Designing a minibinder against an antibiotic biosynthesis monooxygenase

The chemical problem at this site was how to grip a surface of alanines and prolines, which offer little to hold, mixed with amides and carboxylates, which need partners once water is displaced. The site belonged to an antibiotic biosynthesis monooxygenase from Micromonosporaceae and spanned helices, a loop and neighbouring strands. All structures and binding changes here were computed, and none was measured.

Target sequence: MAFIQIIEYQTDQPDAVQALADQMRSESEASGTAPRFTTLVRGKDRDKANSYVTIVEFPTYADAEASNDDPQVQAFAAAMQNLATAPPRFLNLDVIDRYPA

Starting binder, 71 residues: GFEFTEEQLERILEILEKEKDSPQYERGRRIVRKLLEAARKGEPVNPAAIYVVIMKFPDVWEYARELKKKQ

Predicted starting complex, target first:
């Protein structure tokens, strides 16, 4: 069963967060290792100042759990601790329907 | 470098016990216990591994933020 994690966070340093995201993608490409997620989307909330959302989909919940052991994921989390102004909020979803498929 | 002492890791574990109902509790507890065991044995630990826990647990996030203010 596919799994989606939604992560809402606040930051006053969105360019620094973008740089981290770019670095993580560059490191993944350089290593030749496919990411564990199938889709990752980052958005800025239109209605809340300084609020952003990451939507990440994994093939299964186990893939999401395993990603927490990846050094690059851990390094990203470490950097985000310094950039987020409040504790992030998480939604953890089993995908029950999708359109288009 | 290592940012958290053995005592601080023990405190994080105590804080996690208040969040047992969290879907991420079992994962977070396992990570912290593994880091704590390594620290007690004097073995190298990956300090970045704790931040996965910090990001997912608000009370742990607040504790880590307060520690950084004292630095």
């Amino acid at each position: 069963m596919a799994f989606i994690q939604i992560i809402e966070y606040q930051t006053d340093q969105p360019d620094a967060v973008q740089a981290l995201a770019d670095q993580m993608r560059s490191e993944s490409e350089a290593s030749g290792t496919a990411p564990r997620f199938t889709t990752l989307v980052r958005g800025k909330d239109r209605d809340k100042a300084n609020s952003y959302v990451t939507i990440v989909e994994f093939p299964t919940y186990a893939d999401a759990e395993a990603s927490n052991d990846d050094p690059q994921v851990q390094a990203f989390a470490a950097a985000m601790q310094n950039l987020a102004t409040a504790p992030p909020r998480f939604l953890n979803l089993d995908v029950i329907d999708r359109y288009p498929a | 470098g290592f940012e958290f002492t053995e005592e601080q890791l023990e405190r994080i574990l105590e804080i996690l016990e208040k969040e047992k109902d969290s879907p991420q509790y079992e994962r977070g507890r396992r990570i912290v216990r593994k880091l704590l065991e390594a620290a007690r044995k004097g073995e190298p630990v990956n300090p970045a591994a704790i931040y996965v826990v910090i990001m997912k647990f608000p009370d742990v996030w607040e504790y880590a933020r307060e520690l950084k203010k004292k630095q």

The binder met the target mainly through helices 2, 3 and 4. Each design was made from the best one so far, called the template, and compared with it. Mutations always refer to the binder.

The first design carried Y51->F/K68->Q. Y51, in helix 3, had rested against target A77, A78 and Q81, while K68, in helix 4, had hydrogen-bonded to target N82. The pair was predicted to weaken binding, and the complex could not be placed reliably. Losing either the hydroxyl or the charged amine might have been responsible.

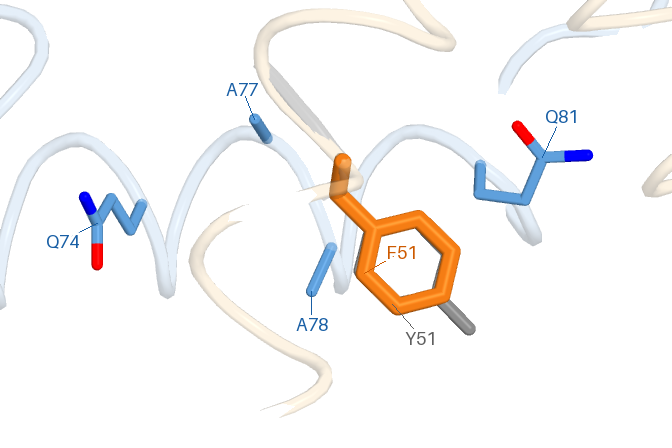
Y51->F near target Q74, A77, A78 and Q81, with the old side chain gray, the new one orange and target residues blue. In every panel, a dashed line is a polar contact in that particular model; the text follows the consensus of the predictions, so the two can differ.

Y51->V/K56->M replaced the same tyrosine and a helix 3 lysine that had hydrogen-bonded to target N68 and lain against target F90. Predicted affinity was much lower, with no dependable binding position. Valine has far less surface than a ring and methionine cannot donate the lysine's bond, so either could have contributed.

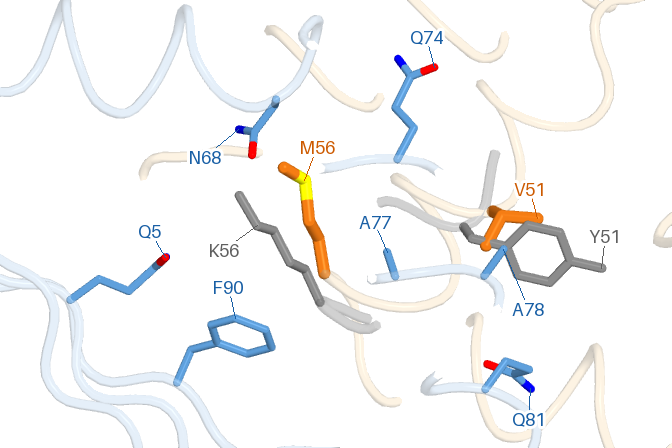
Y51->V/K56->M with target Q5, N68, Q74, A77, A78, Q81 and F90.

In M55->F/W61->M, helix 3 gave up a methionine touching target A77, M80 and P88, and helix 4 a tryptophan spread over target Q81 and the A84 to P87 loop. This was a far poorer predicted binder, and its placement was uncertain. A rigid ring may have crowded the methionine's niche, or the loop may have needed the broad indole.

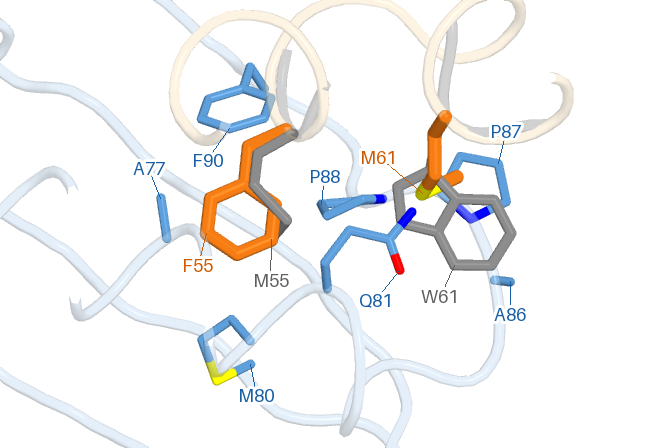
M55->F/W61->M overlaid on the template's pose, with target A77, M80, Q81, A86, P87, P88 and F90.

A49->N/W61->L changed that tryptophan along with a helix 3 alanine that only grazed target Q74. Binding was predicted to weaken greatly, and no clear arrangement emerged. Two designs without the indole had now fared badly, which suggested that it mattered, although neither isolated it.

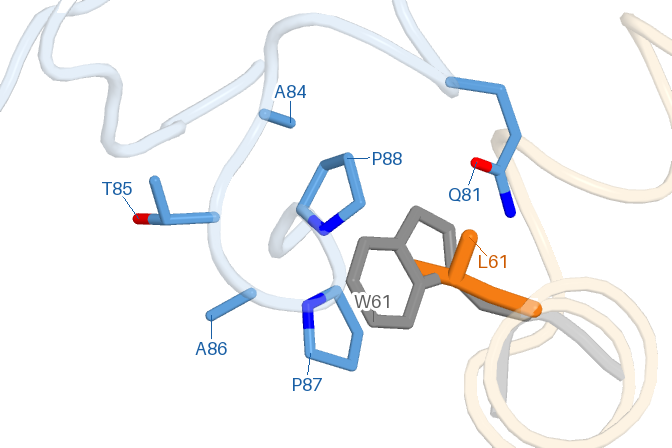
W61->L overlaid on the template's pose, with target Q81, A84, T85, A86, P87 and P88.

Next came Y51->R/E62->D, altering the tyrosine over target A77, A78 and Q81 and a helix 4 glutamate that leaned on target P87. Predicted affinity was far lower, and the model settled on no trustworthy complex. A charged group seemed a poor match for two alanines, though the shorter acid could also have hurt.

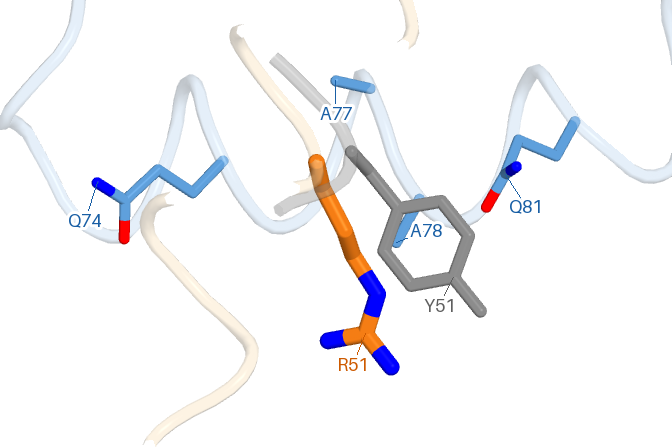
Y51->R with target Q74, A77, A78 and Q81.

Y51->T changed only the residue covering that alanine patch. It was a much poorer predicted binder, again without a reliable placement. Here the loss belonged to position 51 alone. A small side chain probably could not cover the flat helix face as the ring had, even with a hydroxyl of its own.

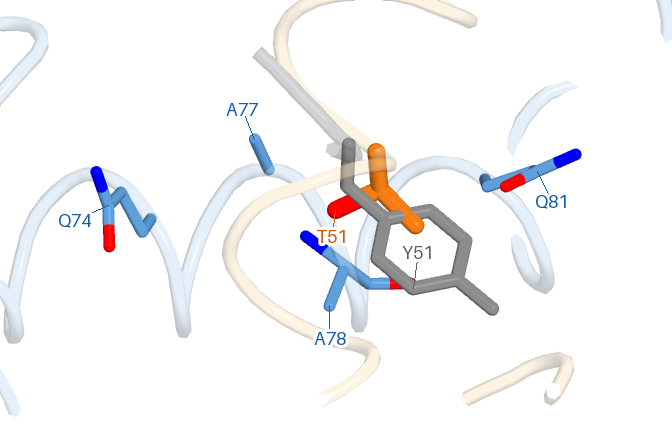
Y51->T with target Q74, A77, A78 and Q81.

A48->V enlarged an alanine near the start of helix 3 that sat against target Q74. The mutation was predicted to weaken binding. Valine touched target A75 as well as Q74, but binder N46 lost its hydrogen bond to Q74. Branching close to the backbone may have disturbed that polar pairing.

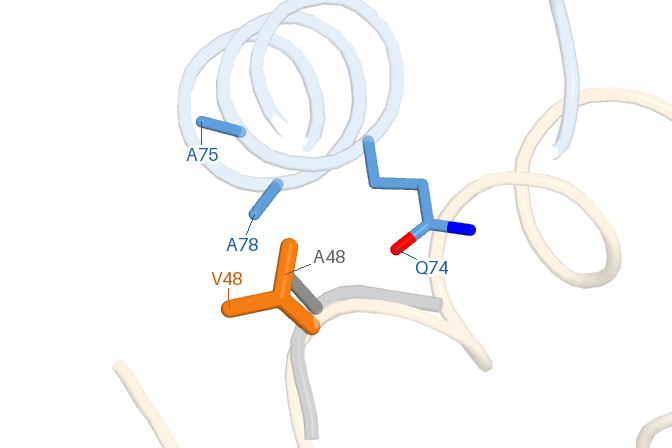
A48->V with target Q74, A75 and A78.

R27->T shortened a helix 2 arginine that had lain along target E65, hydrogen-bonded to its backbone and formed a salt bridge with target D69. Predicted affinity was much higher, and this design became the template. T27 hydrogen-bonded to target E65 and nestled against it and target N68, while binder R30 formed salt bridges with both E65 and D69. Binder A49 gained contact with target Q74, although K56 lost its bond to target N68 and W61 its contact with target T85. The smaller residue probably let helix 2 fit more closely and left the acids to a better-placed arginine.

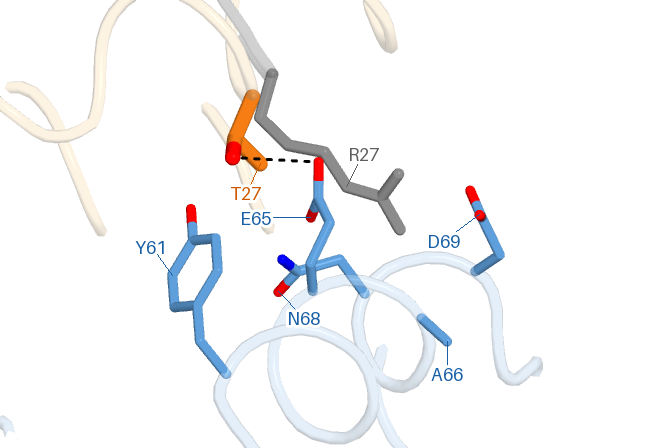
R27->T with target Y61, E65, A66, N68 and D69.

A48->P returned to the alanine beside target Q74. The result was a poorer predicted binder. Proline still touched Q74, and binder I54 gained contact with target Q81, so the contacts did not explain the loss. Like valine, proline may have been too constrained near the backbone.

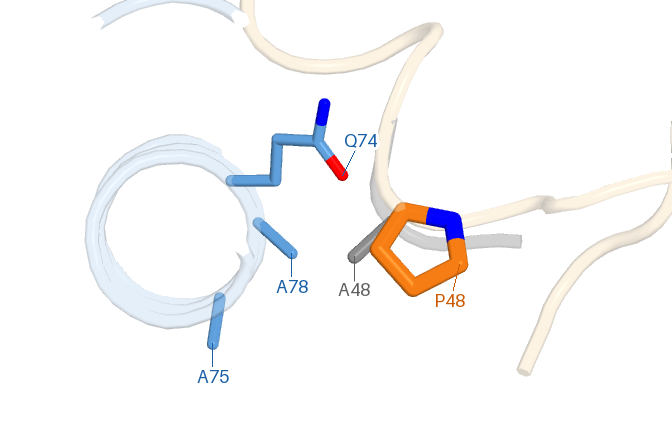
A48->P with target Q74, A75 and A78.

With K56->N, the lysine being replaced now only rested against target F90. Binding was predicted to weaken sharply. Asparagine still reached F90, leaving the size of the loss unexplained. Lysine's long hydrocarbon stem may have suited the ring better than a short amide, or its charge may have mattered.

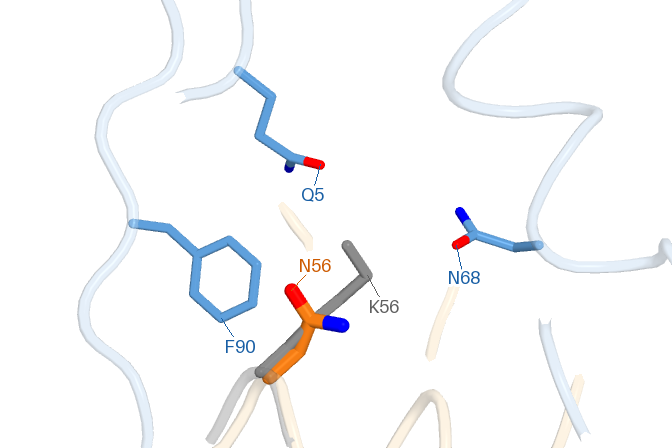
K56->N with target Q5, N68 and F90.

N46->G removed the side chain, in the loop before helix 3, that hydrogen-bonded to target Q74. Predicted affinity was lower. Glycine made no lasting contact with the target, and the missing bond, perhaps with a looser loop, was the likely cause.

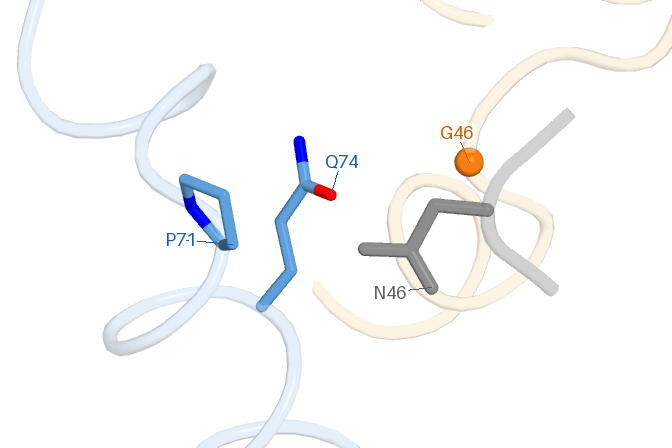
N46->G with target P71 and Q74.

L9->Y/P23->S changed a leucine in helix 1 and a proline in the loop before helix 2, neither in regular contact with the target. Together they were predicted to strengthen binding, and both entered the template. Y9 stayed clear of the target, the S23 backbone hydrogen-bonded to target Y61, and binder Q24 settled against target N92. Replacing proline frees a backbone NH and loosens the local geometry, which may have helped, but neither mutation was tested alone.

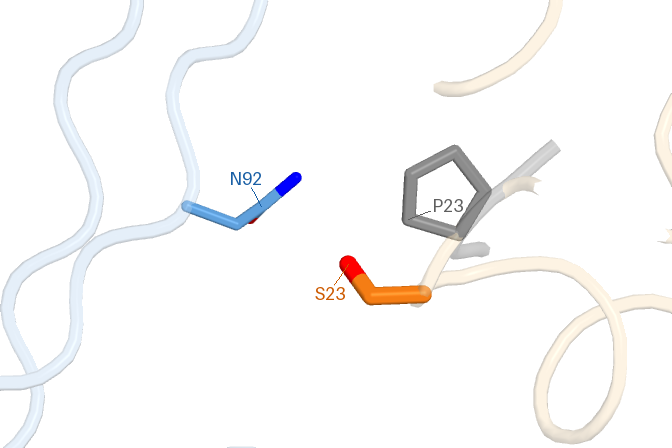
P23->S with target N92.

Q24->F altered a helix 2 glutamine that hydrogen-bonded to target Q5 and lay against F90 and N92 on the target's strands. This was a poorer predicted binder. The ring touched the same residues without the hydrogen bond, and may have been too rigid and bulky among these amides.

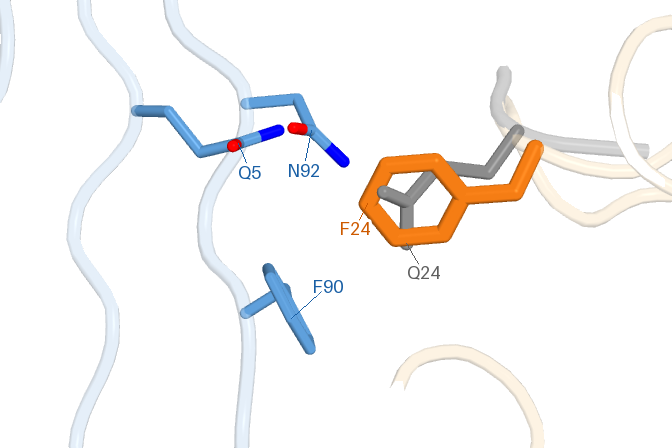
Q24->F with target Q5, F90 and N92.

Q24->F/W61->F combined that mutation with a smaller ring in place of the tryptophan, then touching target Q81, A84, A86, P87 and P88. Predicted affinity was lower than the template's. F24 behaved as before, while F61 kept A86 through P88 but lost Q81 and A84. Binder A48 and A49 left target Q74, and binder S23 and I54 met target N92 and Q81, respectively. Because Q24->F alone gave a similar outcome, the cost of the smaller ring remained unclear.

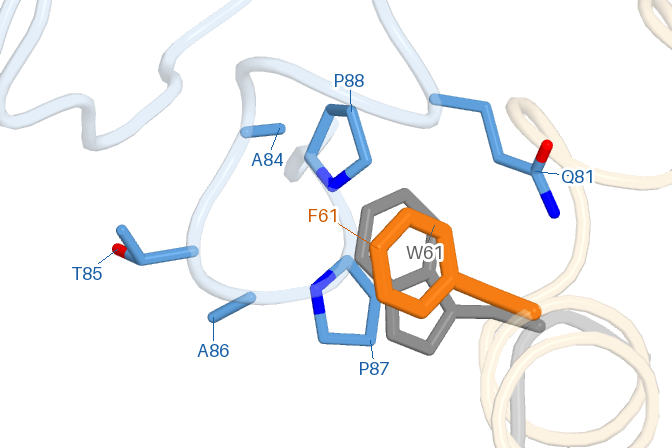
W61->F with target Q81, A84, T85, A86, P87 and P88.

Q24->M/R65->M replaced the glutamine bonded to target Q5 and a helix 4 arginine that merely brushed target Q81 and A84. Predicted affinity was essentially unchanged, and the template stayed. M24 kept F90 and N92 but lost Q5, while M65 lay against Q81. Either a flexible side chain could do without the Q5 bond, or M65 made up for it.

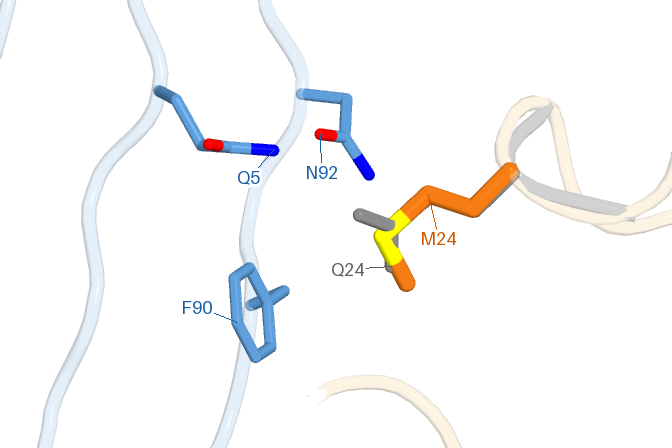
Q24->M with target Q5, F90 and N92.

A39->K changed a helix 2 alanine that had no persistent target contact. It was a better predicted binder and became the template. The lysine also stayed away from the target, but binder V52 gained contact with target V73. Any benefit was presumably indirect, perhaps through helix positioning or overall charge.

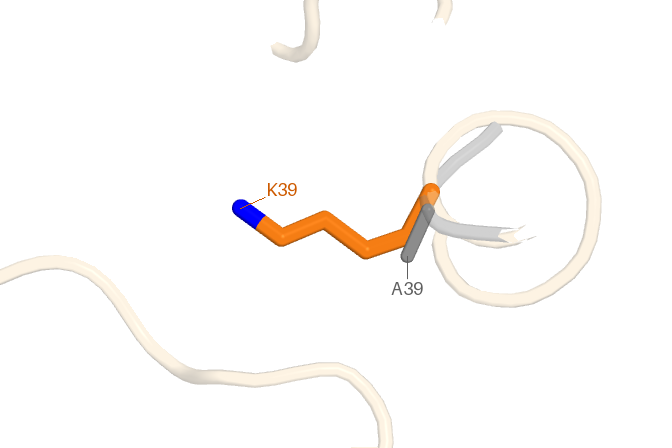
A39->K, with no target residue near enough to be drawn.

A48->K put a long side chain in place of the alanine against target Q74. Predicted binding stayed about level, and the mutation was not kept. Lysine reached target Q74, A75 and A78, while binder V52 lost target V73. Set beside valine and proline, this suggested that position 48 tolerated length better than bulk near the backbone.

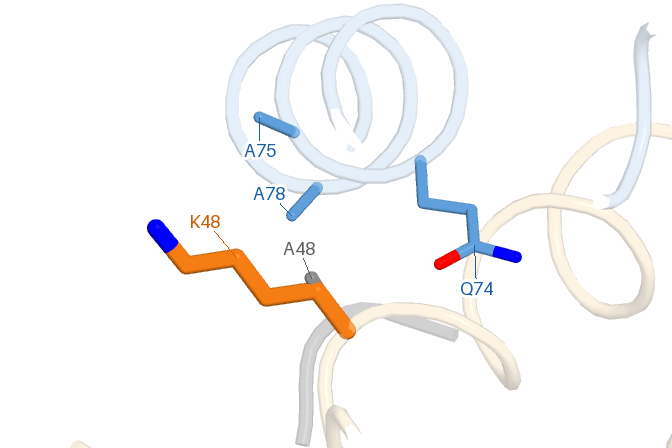
A48->K with target Q74, A75 and A78.

A64->K lengthened a helix 4 alanine that scarcely reached target Q81. Predicted affinity hardly moved, so the template was retained. K64 lay against Q81 and hydrogen-bonded to it, but other contacts shifted, with binder T27 leaving target N68 and binder W61 trading target T85 for A84. An exposed hydrogen bond may have gained little over bonding to water.

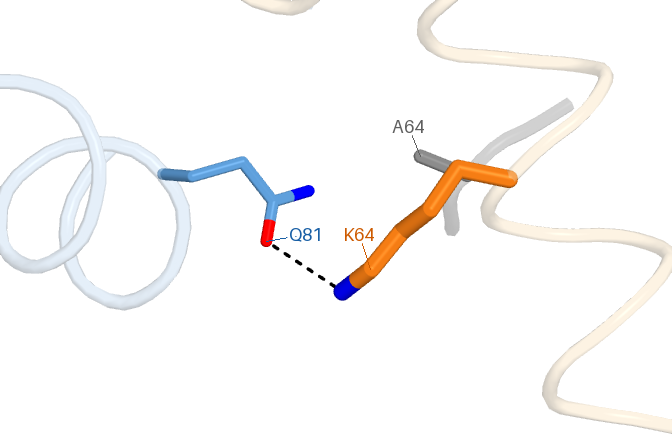
A64->K with target Q81.

The best design overall carried L9->Y/P23->S/R27->T/A39->K. It was a far better predicted binder than the start, with a confidently modelled interface.

Final binder: GFEFTEEQYERILEILEKEKDSSQYETGRRIVRKLLEAKRKGEPVNPAAIYVVIMKFPDVWEYARELKKKQ

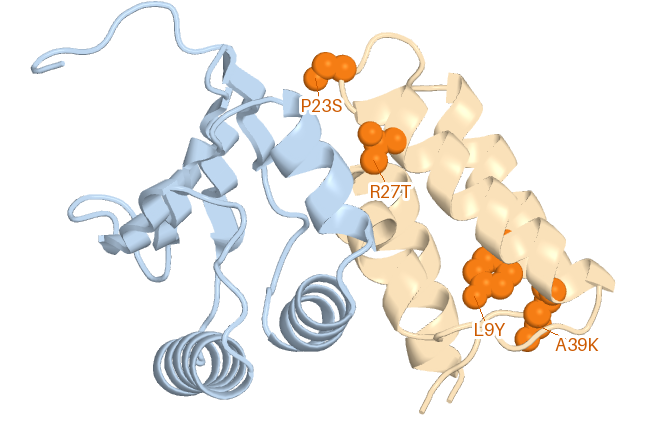
The final complex, with the target pale blue, the binder pale orange and side chains that differ from the start as orange spheres.

For this target, the predictions favored a broad, largely nonpolar centre with polar partners around it. The centre was binder Y51 over target A77, A78 and Q81, V52 against target N68, V73 and Q74, M55 beside target M80 and P88, and W61 across the target's T85 to P87 loop. The long K56 lay against target F90. Single mutations supported Y51 and K56, whereas M55 and W61 changed only in pairs and V52 was never varied.

At the target's acidic E65 and D69, the predictions favored a small hydrogen-bonding residue at binder position 27, with R30 supplying the salt bridges. They also favored the N46 amide for target Q74, alanine or an unbranched side chain at 48, and a flexible one at 24. Binder K68 bonded to target Q81 and N82, though its value was never isolated. The changes to avoid were shrinking 51 or 56, stripping the side chain from 46, placing valine or proline at 48 or phenylalanine at 24 and, less certainly, making 61 nonaromatic. Extra contacts at the rim did not by themselves raise predicted affinity.